# Editing a minibinder against a Corynebacterium flavodoxin domain-containing protein

The target was a flavodoxin domain-containing protein from Corynebacterium.

Target sequence: MTDIFYATLYGSTKQYADALAERLGVQAQEITKDSASLVDATSVDPIIVLSPIHGSFIRGAKFLNELGPEVVEKRKVCLAPVGIALDHVLEETDPAAVLLGDMADHVKRVYLPGRLNYSELAPDHHDIMETRVEKMKAKDERSENEEMMVETYDTDVDRVDLSRLDPIAEWVEG

Starting binder: EDEDEDDEEILEILKKAWQVALQILMNDDADDEELYEAVLDILIILEDLIADHDEKYKKLFSAFF

Backbone model:
Amino acid sequence: MTDIFYATLYGSTKQYADALAERLGVQAQEITKDSASLVDATSVDPIIVLSPIHGSFIRGAKFLNELGPEVVEKRKVCLAPVGIALDHVLEETDPAAVLLGDMADHVKRVYLPGRLNYSELAPDHHDIMETRVEKMKAKDERSENEEMMVETYDTDVDRVDLSRLDPIAEWVEG
Amino acid sequence: EDEDEDDEEILEILKKAWQVALQILMNDDADDEELYEAVLDILIILEDLIADHDEKYKKLFSAFF
Repeated sequence: MTDIFYATLYGSTKQYADALAERLGVQAQEITKDSASLVDATSVDPIIVLSPIHGSFIRGAKFLNELGPEVVEKRKVCLAPVGIALDHVLEETDPAAVLLGDMADHVKRVYLPGRLNYSELAPDHHDIMETRVEKMKAKDERSENEEMMVETYDTDVDRVDLSRLDPIAEWVEG
Repeated sequence: EDEDEDDEEILEILKKAWQVALQILMNDDADDEELYEAVLDILIILEDLIADHDEKYKKLFSAFF
């Protein structure tokens, strides 16, 4: 049976996880401290982990490290980080590989576009983003990601696109 | 003063601090959400500073949520 695990902070990851679970006829499970012990280590069925990416940190990669290489190398594993950074940039740099270490060759990565609603940010997180964007504005040259961040500052941006789950669903079936 | 040499020393210090913060997030079983969030905030700040000194890292360190 395909297992779907997720972690979420503002809801876009849960949106992807629920949509994928519906497509595959299973239930999505929120990661808890006990989740790793519930994984069937004798199965070869897929595990899909969806989580936010914050900077270089991916909560789902922490979960896969808790499962360990014996489970990860045996089961068919996909990690889907969800974030506001442009997904083609993330695919090029592949930040999950550093966190997964030796397991990286056994884990498929699919980087998904998320949502950032400035109107819903906690005040301290809004202040952090304000400081970061002001610094970006002061630069003579900005990266593609930085240009997007400047253009979208202080607006509600929803880049969730459920069709981006297609490669994961196809990979489960193939 | 060797500005390039000082930048390399600063960058190495920042990368070591970043690795420590990342190790805490990856390996800590802390149930304390306040500690977890504080370390995540520190990680983001360190990544911004590293990106200021190393163009390779600008693509890697993209956003806080």

All structures and outcomes here were computed from predicted models of the interface, and none was measured.

## Step 1: Phe65Pro

Phe65Pro left the modelled interface about as good as before. Phe65, the last residue of the binder's tail, had rested against the target's His54 and Ile84. Proline kept Ile84 and traded His54 for Met129 and Met149, apparently an even exchange. The starting binder remained the best design so far.

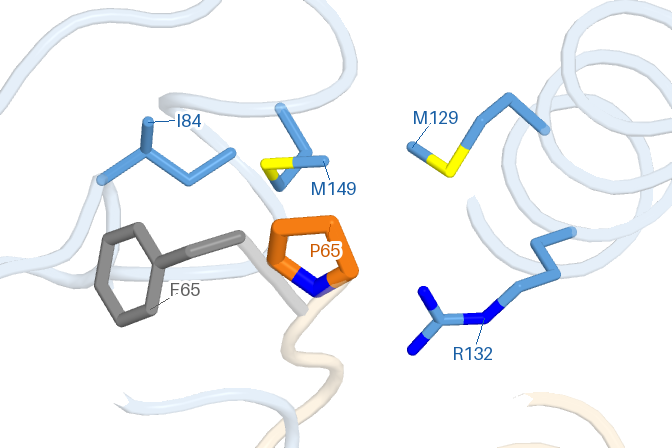
Phe65Pro near target Ile84, Met129 and Met149, with the old binder laid onto the new pose, the old side chain gray, the new one orange and target residues blue. Only one of the repeated predictions is pictured each time, with dashes for its possible hydrogen bonds; the text follows the consensus of the predictions, so the two can differ.

## Step 2: Ile44Leu

Ile44Leu was computed to be favorable and was carried forward. In the binder's second helix, isoleucine had leaned on the target's Arg132. Leucine instead met Ile128, while its backbone hydrogen-bonded to Arg132, and binder Phe65 gained contact with target Met129. Leucine branches farther from the backbone, which may have helped it reach the hydrophobic Ile128.

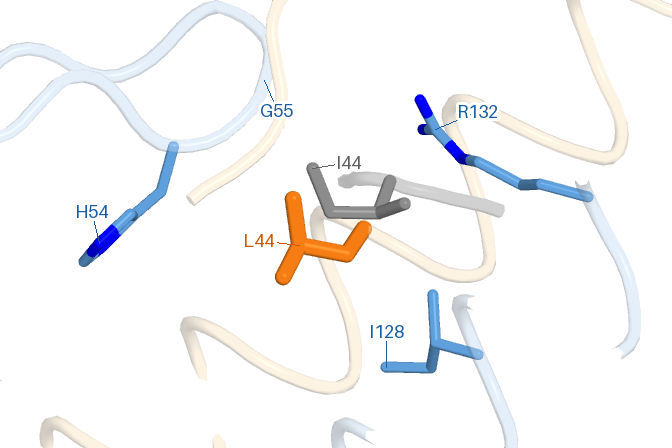
Ile44Leu with target His54, Gly55, Ile128 and Arg132.

## Step 3: Glu47Arg

With Glu47Arg, the design was expected to be a far weaker binder, and the edit was dropped. Glu47, in the second helix, had lain against the target's Gly55 and Ser56, hydrogen-bonding to both the side chain and backbone of Ser56. The arginine variant could not be placed reliably. A longer, positive side chain probably could not replace the carboxylate as a hydrogen-bond acceptor.

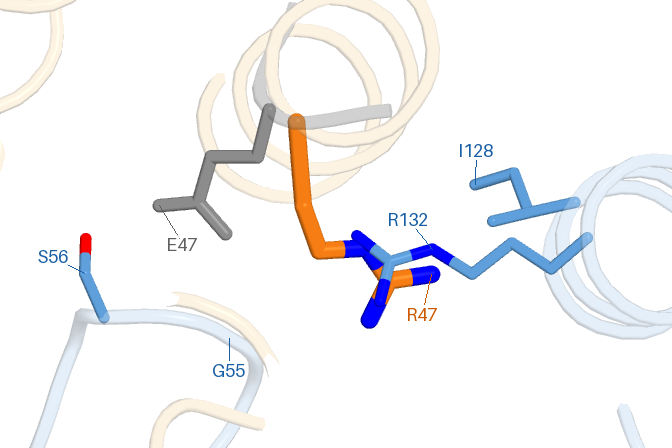
Glu47Arg laid onto the earlier design's pose, with target Gly55, Ser56, Ile128 and Arg132.

## Step 4: Trp18Tyr

Trp18Tyr was roughly neutral by the score, so tryptophan stayed. At this position in the first helix, both residues hydrogen-bonded to the target's Ser56, although binder Leu22 lost touch with target Phe57 in the variant. Either aromatic side chain, each bearing a polar group, seemed adequate.

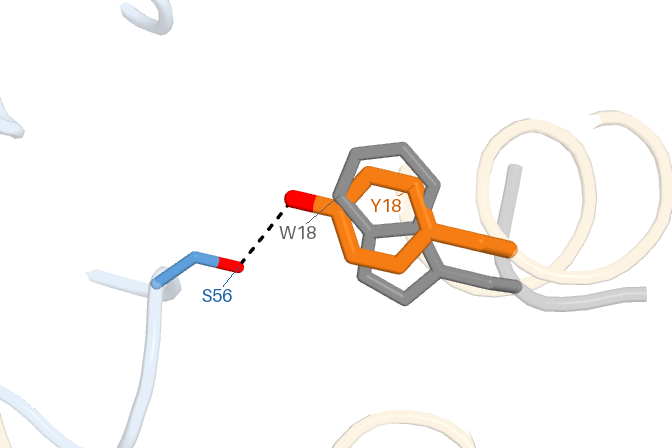
Trp18Tyr beside target Ser56.

## Step 5: Asp28Ser

The modelled interface deteriorated with Asp28Ser, which was not kept. Residue 28, in the loop after the first helix, held its backbone hydrogen bond to the target's Lys62, but binder Leu25 lost its own. Aspartate may have steadied the end of the helix or helped attract the positive lysine.

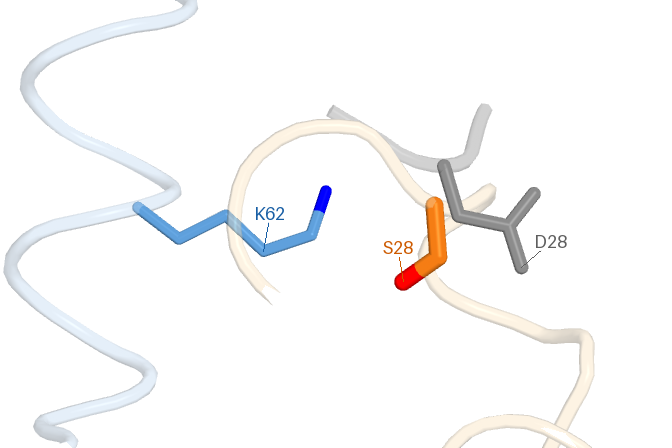
Asp28Ser beside target Lys62.

## Step 6: Leu44Phe

Leu44Phe was inferior by the score, and leucine stayed. The ring kept contact with the target's Ile128 and reached His54 and Gly55, but the backbone bond to Arg132 disappeared. Along the same helix, binder Asp41 lost a hydrogen bond to target His125, and binder Glu37 came near the similarly charged target Asp124. The extra bulk may have nudged the helix out of position.

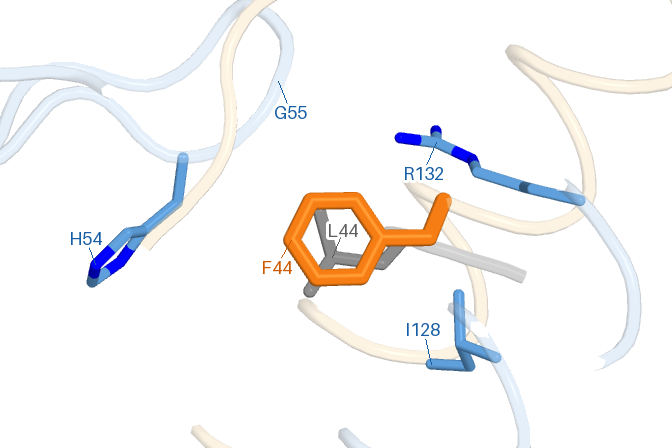
Leu44Phe with target His54, Gly55, Ile128 and Arg132.

## Step 7: Asp31Ala

Asp31Ala made no appreciable difference to the score and was not adopted. Asp31, in the loop between the first two helices, had only grazed the target's Lys33, and alanine made no lasting contact. In this pose there seemed to be little to lose.

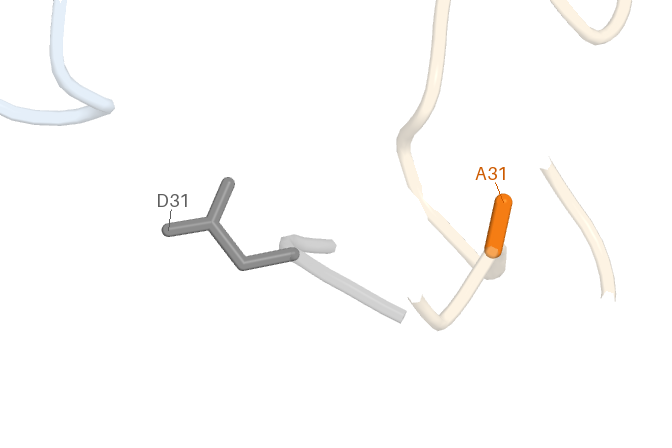
Asp31Ala, with the old binder laid onto the new pose and no target residue close enough to draw.

## Step 8: Asp48Asn

Asp48Asn was expected to give a stronger binder and joined Leu44 in the best design so far. Asp48, in the second helix, had formed salt bridges with the target's Arg132 and Lys135. Asparagine gave these up, stayed against Arg132 and hydrogen-bonded to the backbone of Ile128. Its amide can donate a hydrogen bond to a carbonyl, which charged aspartate cannot, and this may have outweighed the exposed salt bridges.

Elsewhere, binder Trp18 settled against target Ser56 and binder Ala63 against target Leu90, while binder Leu44 lost its backbone bond to Arg132.

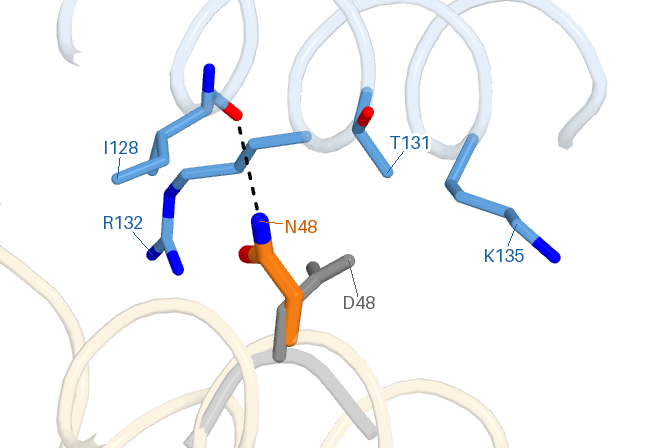
Asp48Asn with target Ile128, Thr131, Arg132 and Lys135.

## Step 9: Phe65Pro

On the updated design, Phe65Pro was computed to be strongly unfavorable and was discarded. Phe65 now nestled among the target's Tyr10, His54, His125 and Met129, with a hydrogen bond between its backbone and that of Ile84. Proline touched only Met129 and Met149, and binder Trp18 and Leu44 lost their respective contacts with target Ser56 and Ile128.

Proline has neither an aromatic ring nor a backbone NH. That had mattered little in step 1, probably because the tail was less engaged then.

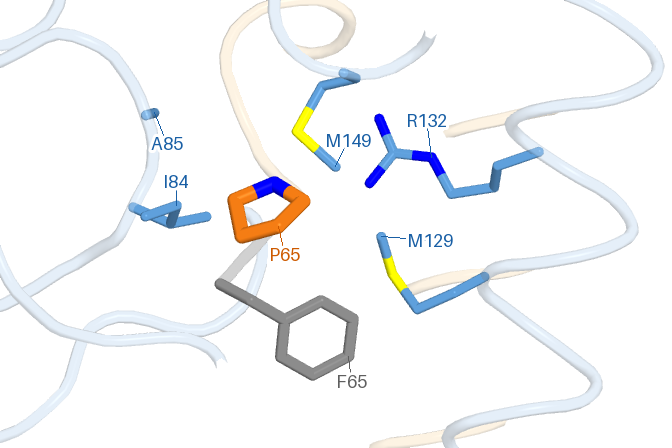
Phe65Pro with target Ile84, Ala85, Met129, Arg132 and Met149, the old binder laid onto the new pose.

## Step 10: Phe65Ile

Phe65Ile made the modelled interface deteriorate, so phenylalanine stayed. The terminal residue moved against the target's Val82, Gly83 and Ile84, and its backbone bond switched from Ile84 to Tyr10. Contacts with His54, His125 and Met129 vanished, as did the one between binder Leu44 and target Ile128. Hydrophobicity alone did not seem to replace a flat ring among these largely aromatic neighbors.

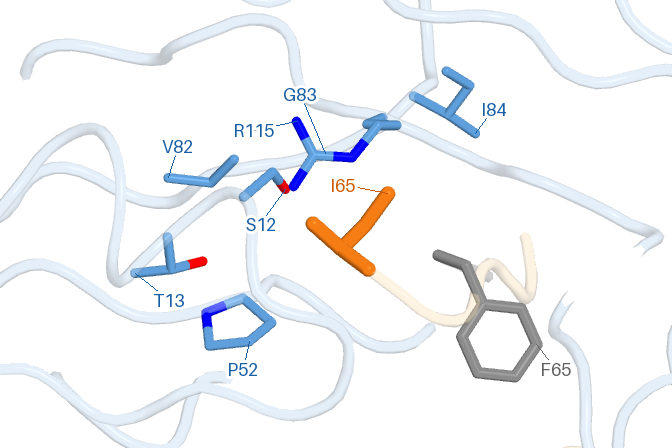
Phe65Ile with target residues including Val82, Gly83 and Ile84.

## Step 11: Ala63Tyr

The Ala63Tyr variant was expected to be a weaker binder and was set aside. Alanine, in the tail, had fitted against the target's Ile53 and Leu90, its backbone bonded to that of Gly55. Tyrosine lost all of this and met Val89 and Asn145 instead, while binder Lys59 lost its salt bridge to target Glu92. A small residue probably let the tail lie close enough for backbone pairing.

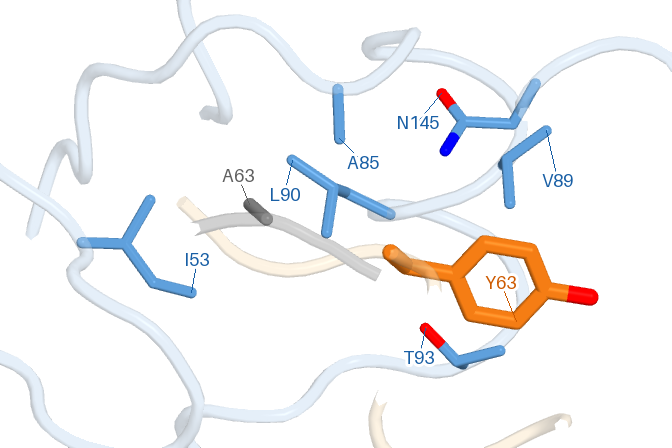
Ala63Tyr with target Ile53, Val89, Leu90 and Asn145.

## Step 12: Leu44Ala

Leu44Ala was computed to be unfavorable and was not kept. Leucine by now spanned the target's His54 and Ile128, whereas alanine reached only Ile128. Binder Ile45 and Asn48 also lost their hold on Ile128. With isoleucine, phenylalanine and alanine all having trailed leucine, the site appeared sensitive to both size and shape.

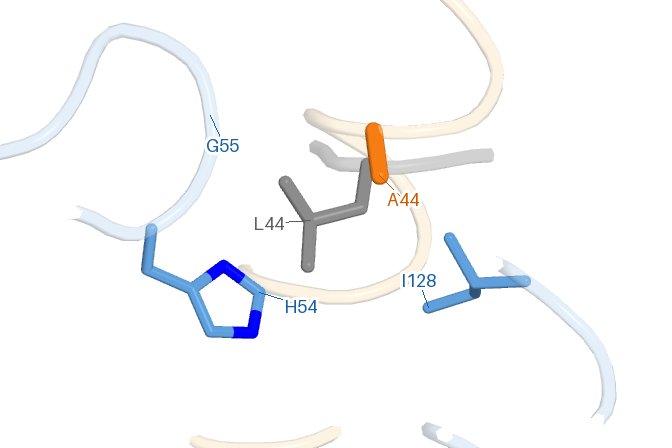
Leu44Ala with target His54, Gly55 and Ile128.

## Step 13: Asp31Glu

Asp31Glu proved inferior by the score, and aspartate stayed. Unlike in step 7, this loop residue now formed a salt bridge with the target's Lys33. Glutamate still touched the lysine but lost the bridge, and binder Ala63 left target Leu90, though binder Glu47 gained a bridge to target Arg132. The extra methylene may have misplaced the charge.

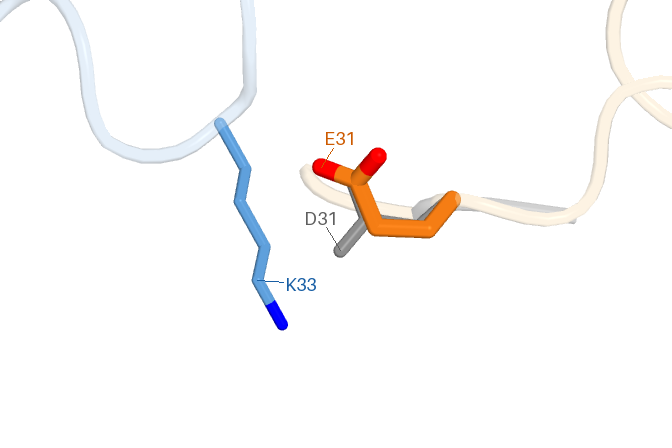
Asp31Glu beside target Lys33.

## Step 14: Met26Asp

Met26Asp was computed to be highly unfavorable and was dropped. Methionine, late in the first helix, had lain among the target's Phe57, Ala61, Lys62 and Leu99. With aspartate, the prediction found no dependable binding arrangement. Burying a short, charged group in this mostly hydrophobic patch was probably too costly, even with a lysine nearby.

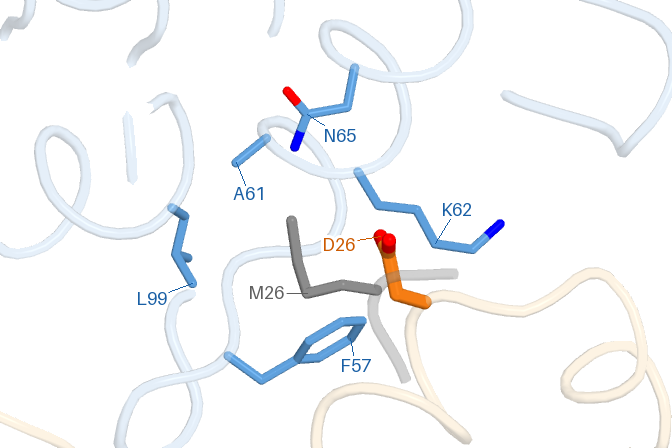
Met26Asp with target Phe57, Ala61, Lys62, Asn65 and Leu99.

## Step 15: Leu25Tyr

Leu25Tyr was far inferior by the score and was also left behind. Leucine, in the first helix, had pressed against the target's Phe57 while its backbone bonded to Lys62. The tyrosine variant's position on the target was too uncertain to interpret. Its rigid, bulky ring may not have fitted beside Phe57.

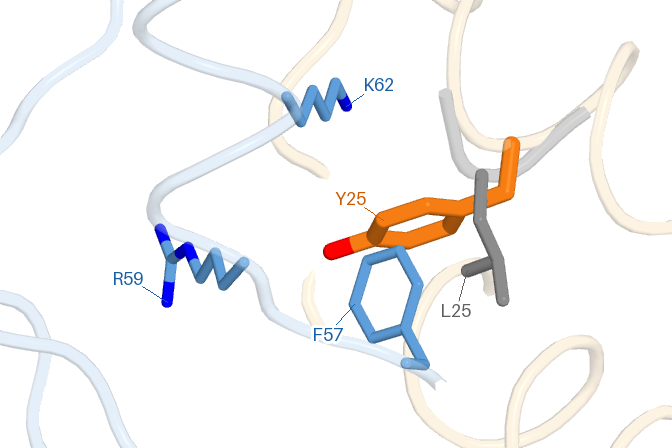
Leu25Tyr with target Phe57, Arg59 and Lys62.

## Step 16: Phe61Leu

With Phe61Leu the modelled interface deteriorated, so phenylalanine stayed. At the start of the tail, Phe61 had touched the target's Ser56 and made a backbone hydrogen bond to Arg132. Leucine merely rested against Arg132. Binder Leu44 and Glu47 gained bonds to that arginine, but binder Lys59 let go of target Glu92 and Thr93. The larger ring may have helped seat the tail.

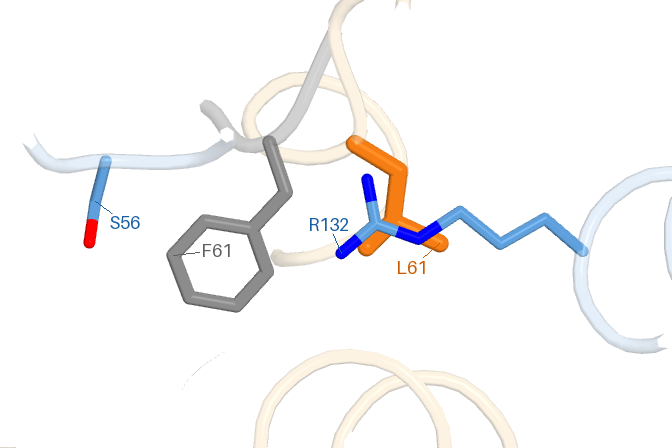
Phe61Leu with target Ser56 and Arg132.

## Step 17: Phe64Asp

Phe64Asp was expected to yield a weaker binder and was not adopted. This tail phenylalanine had sat among the target's Gly55, Ile128, Met129 and Arg132. Aspartate only brushed Ile53, Gly55, Ile84 and Arg132, forming no salt bridge with the arginine. The site seemed to need nonpolar bulk more than a complementary charge.

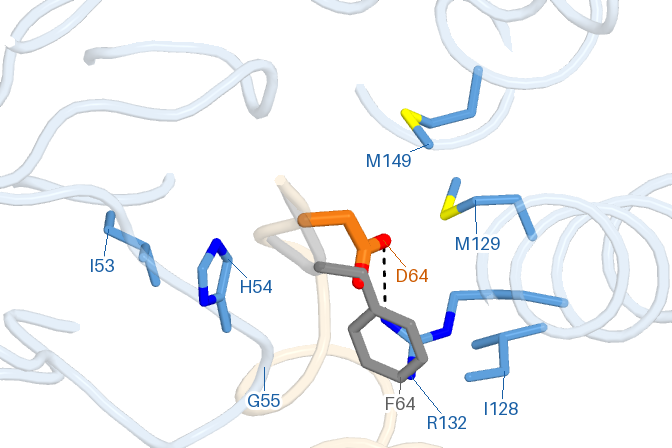
Phe64Asp with target residues including Gly55, Ile128, Met129 and Arg132.

## Step 18: Asp52Tyr

The computed effect of Asp52Tyr was unfavorable, and aspartate stayed. Late in the second helix, Asp52 had formed a salt bridge with the target's Lys135. Tyrosine preserved the contact without the charge pairing, and binder Phe64 slipped from target Gly55 and Ile128. The charge may have mattered more because Asn48 no longer bridged to this lysine.

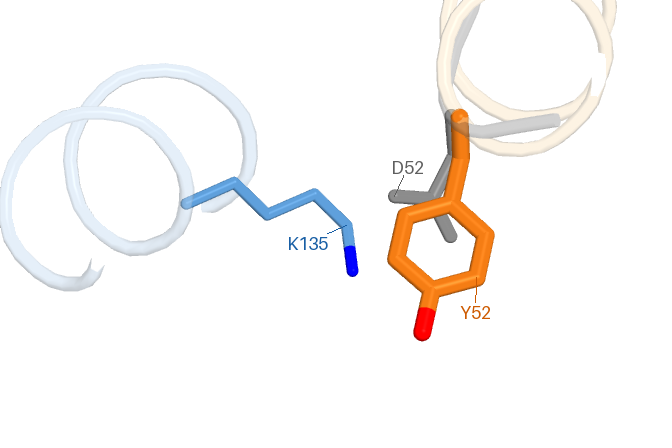
Asp52Tyr beside target Lys135.

## Step 19: Leu25Met

The modelled interface improved with Leu25Met, and the edit was kept. Methionine made the same contacts as leucine, lying against the target's Phe57 with a backbone bond to Lys62, so these alone did not explain the gain. Its flexible chain may have adapted where tyrosine could not.

Elsewhere, binder Leu22, Leu60 and Ser62 gained contacts with target Ser56, Pro95 and Arg132, respectively. Binder Lys59 lost target Glu92 and Thr93, and binder Ala63 lost target Ile53.

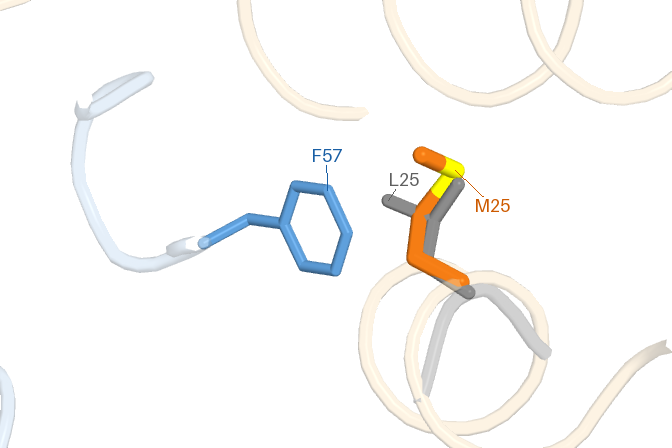
Leu25Met beside target Phe57.

## The final design

The best design overall carried Leu25Met+Ile44Leu+Asp48Asn. It was expected to be a far stronger binder than the starting design, and its interface was predicted with confidence.

Final binder: EDEDEDDEEILEILKKAWQVALQIMMNDDADDEELYEAVLDILLILENLIADHDEKYKKLFSAFF

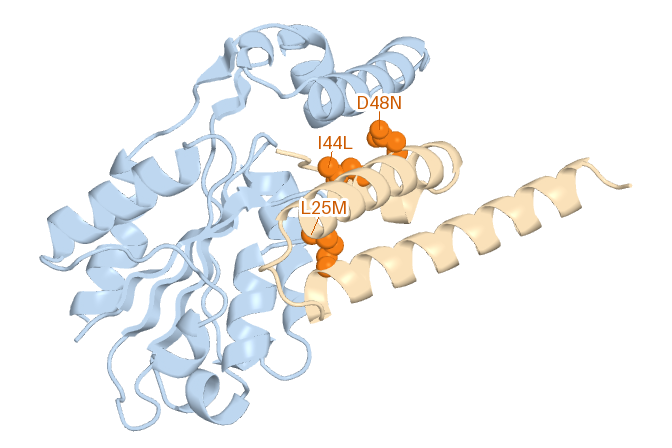
The final complex, with the target pale blue, the binder pale orange and the side chains that differ from the start as orange spheres.

## What this target wants from a binder

The predictions favored hydrophobic side chains around the target's Phe57, supplied by binder Leu22, Met25, Met26 and Tyr36. Flexible methionine did best at 25, while tyrosine there or aspartate at 26 was very costly. Nearby, the models preferred Asp28 to serine beside target Lys62 and accepted tryptophan or tyrosine at 18 beside target Ser56.

In the binder's second helix, they favored medium-sized Leu44 against target His54 and Ile128, Glu47 bonding to target Ser56, and neutral Asn48 bonding to the Ile128 backbone. Aspartates at binder positions 31 and 52 suited target Lys33 and Lys135, although the former counted only in later designs.

In the tail, they favored phenylalanine at 61, 64 and 65, with a small residue at 63 allowing close backbone pairing. The predictions argued against arginine at 47, much more or less bulk at 44, a large ring at 63, an acid at 64 and, once the tail was seated, proline or isoleucine at 65.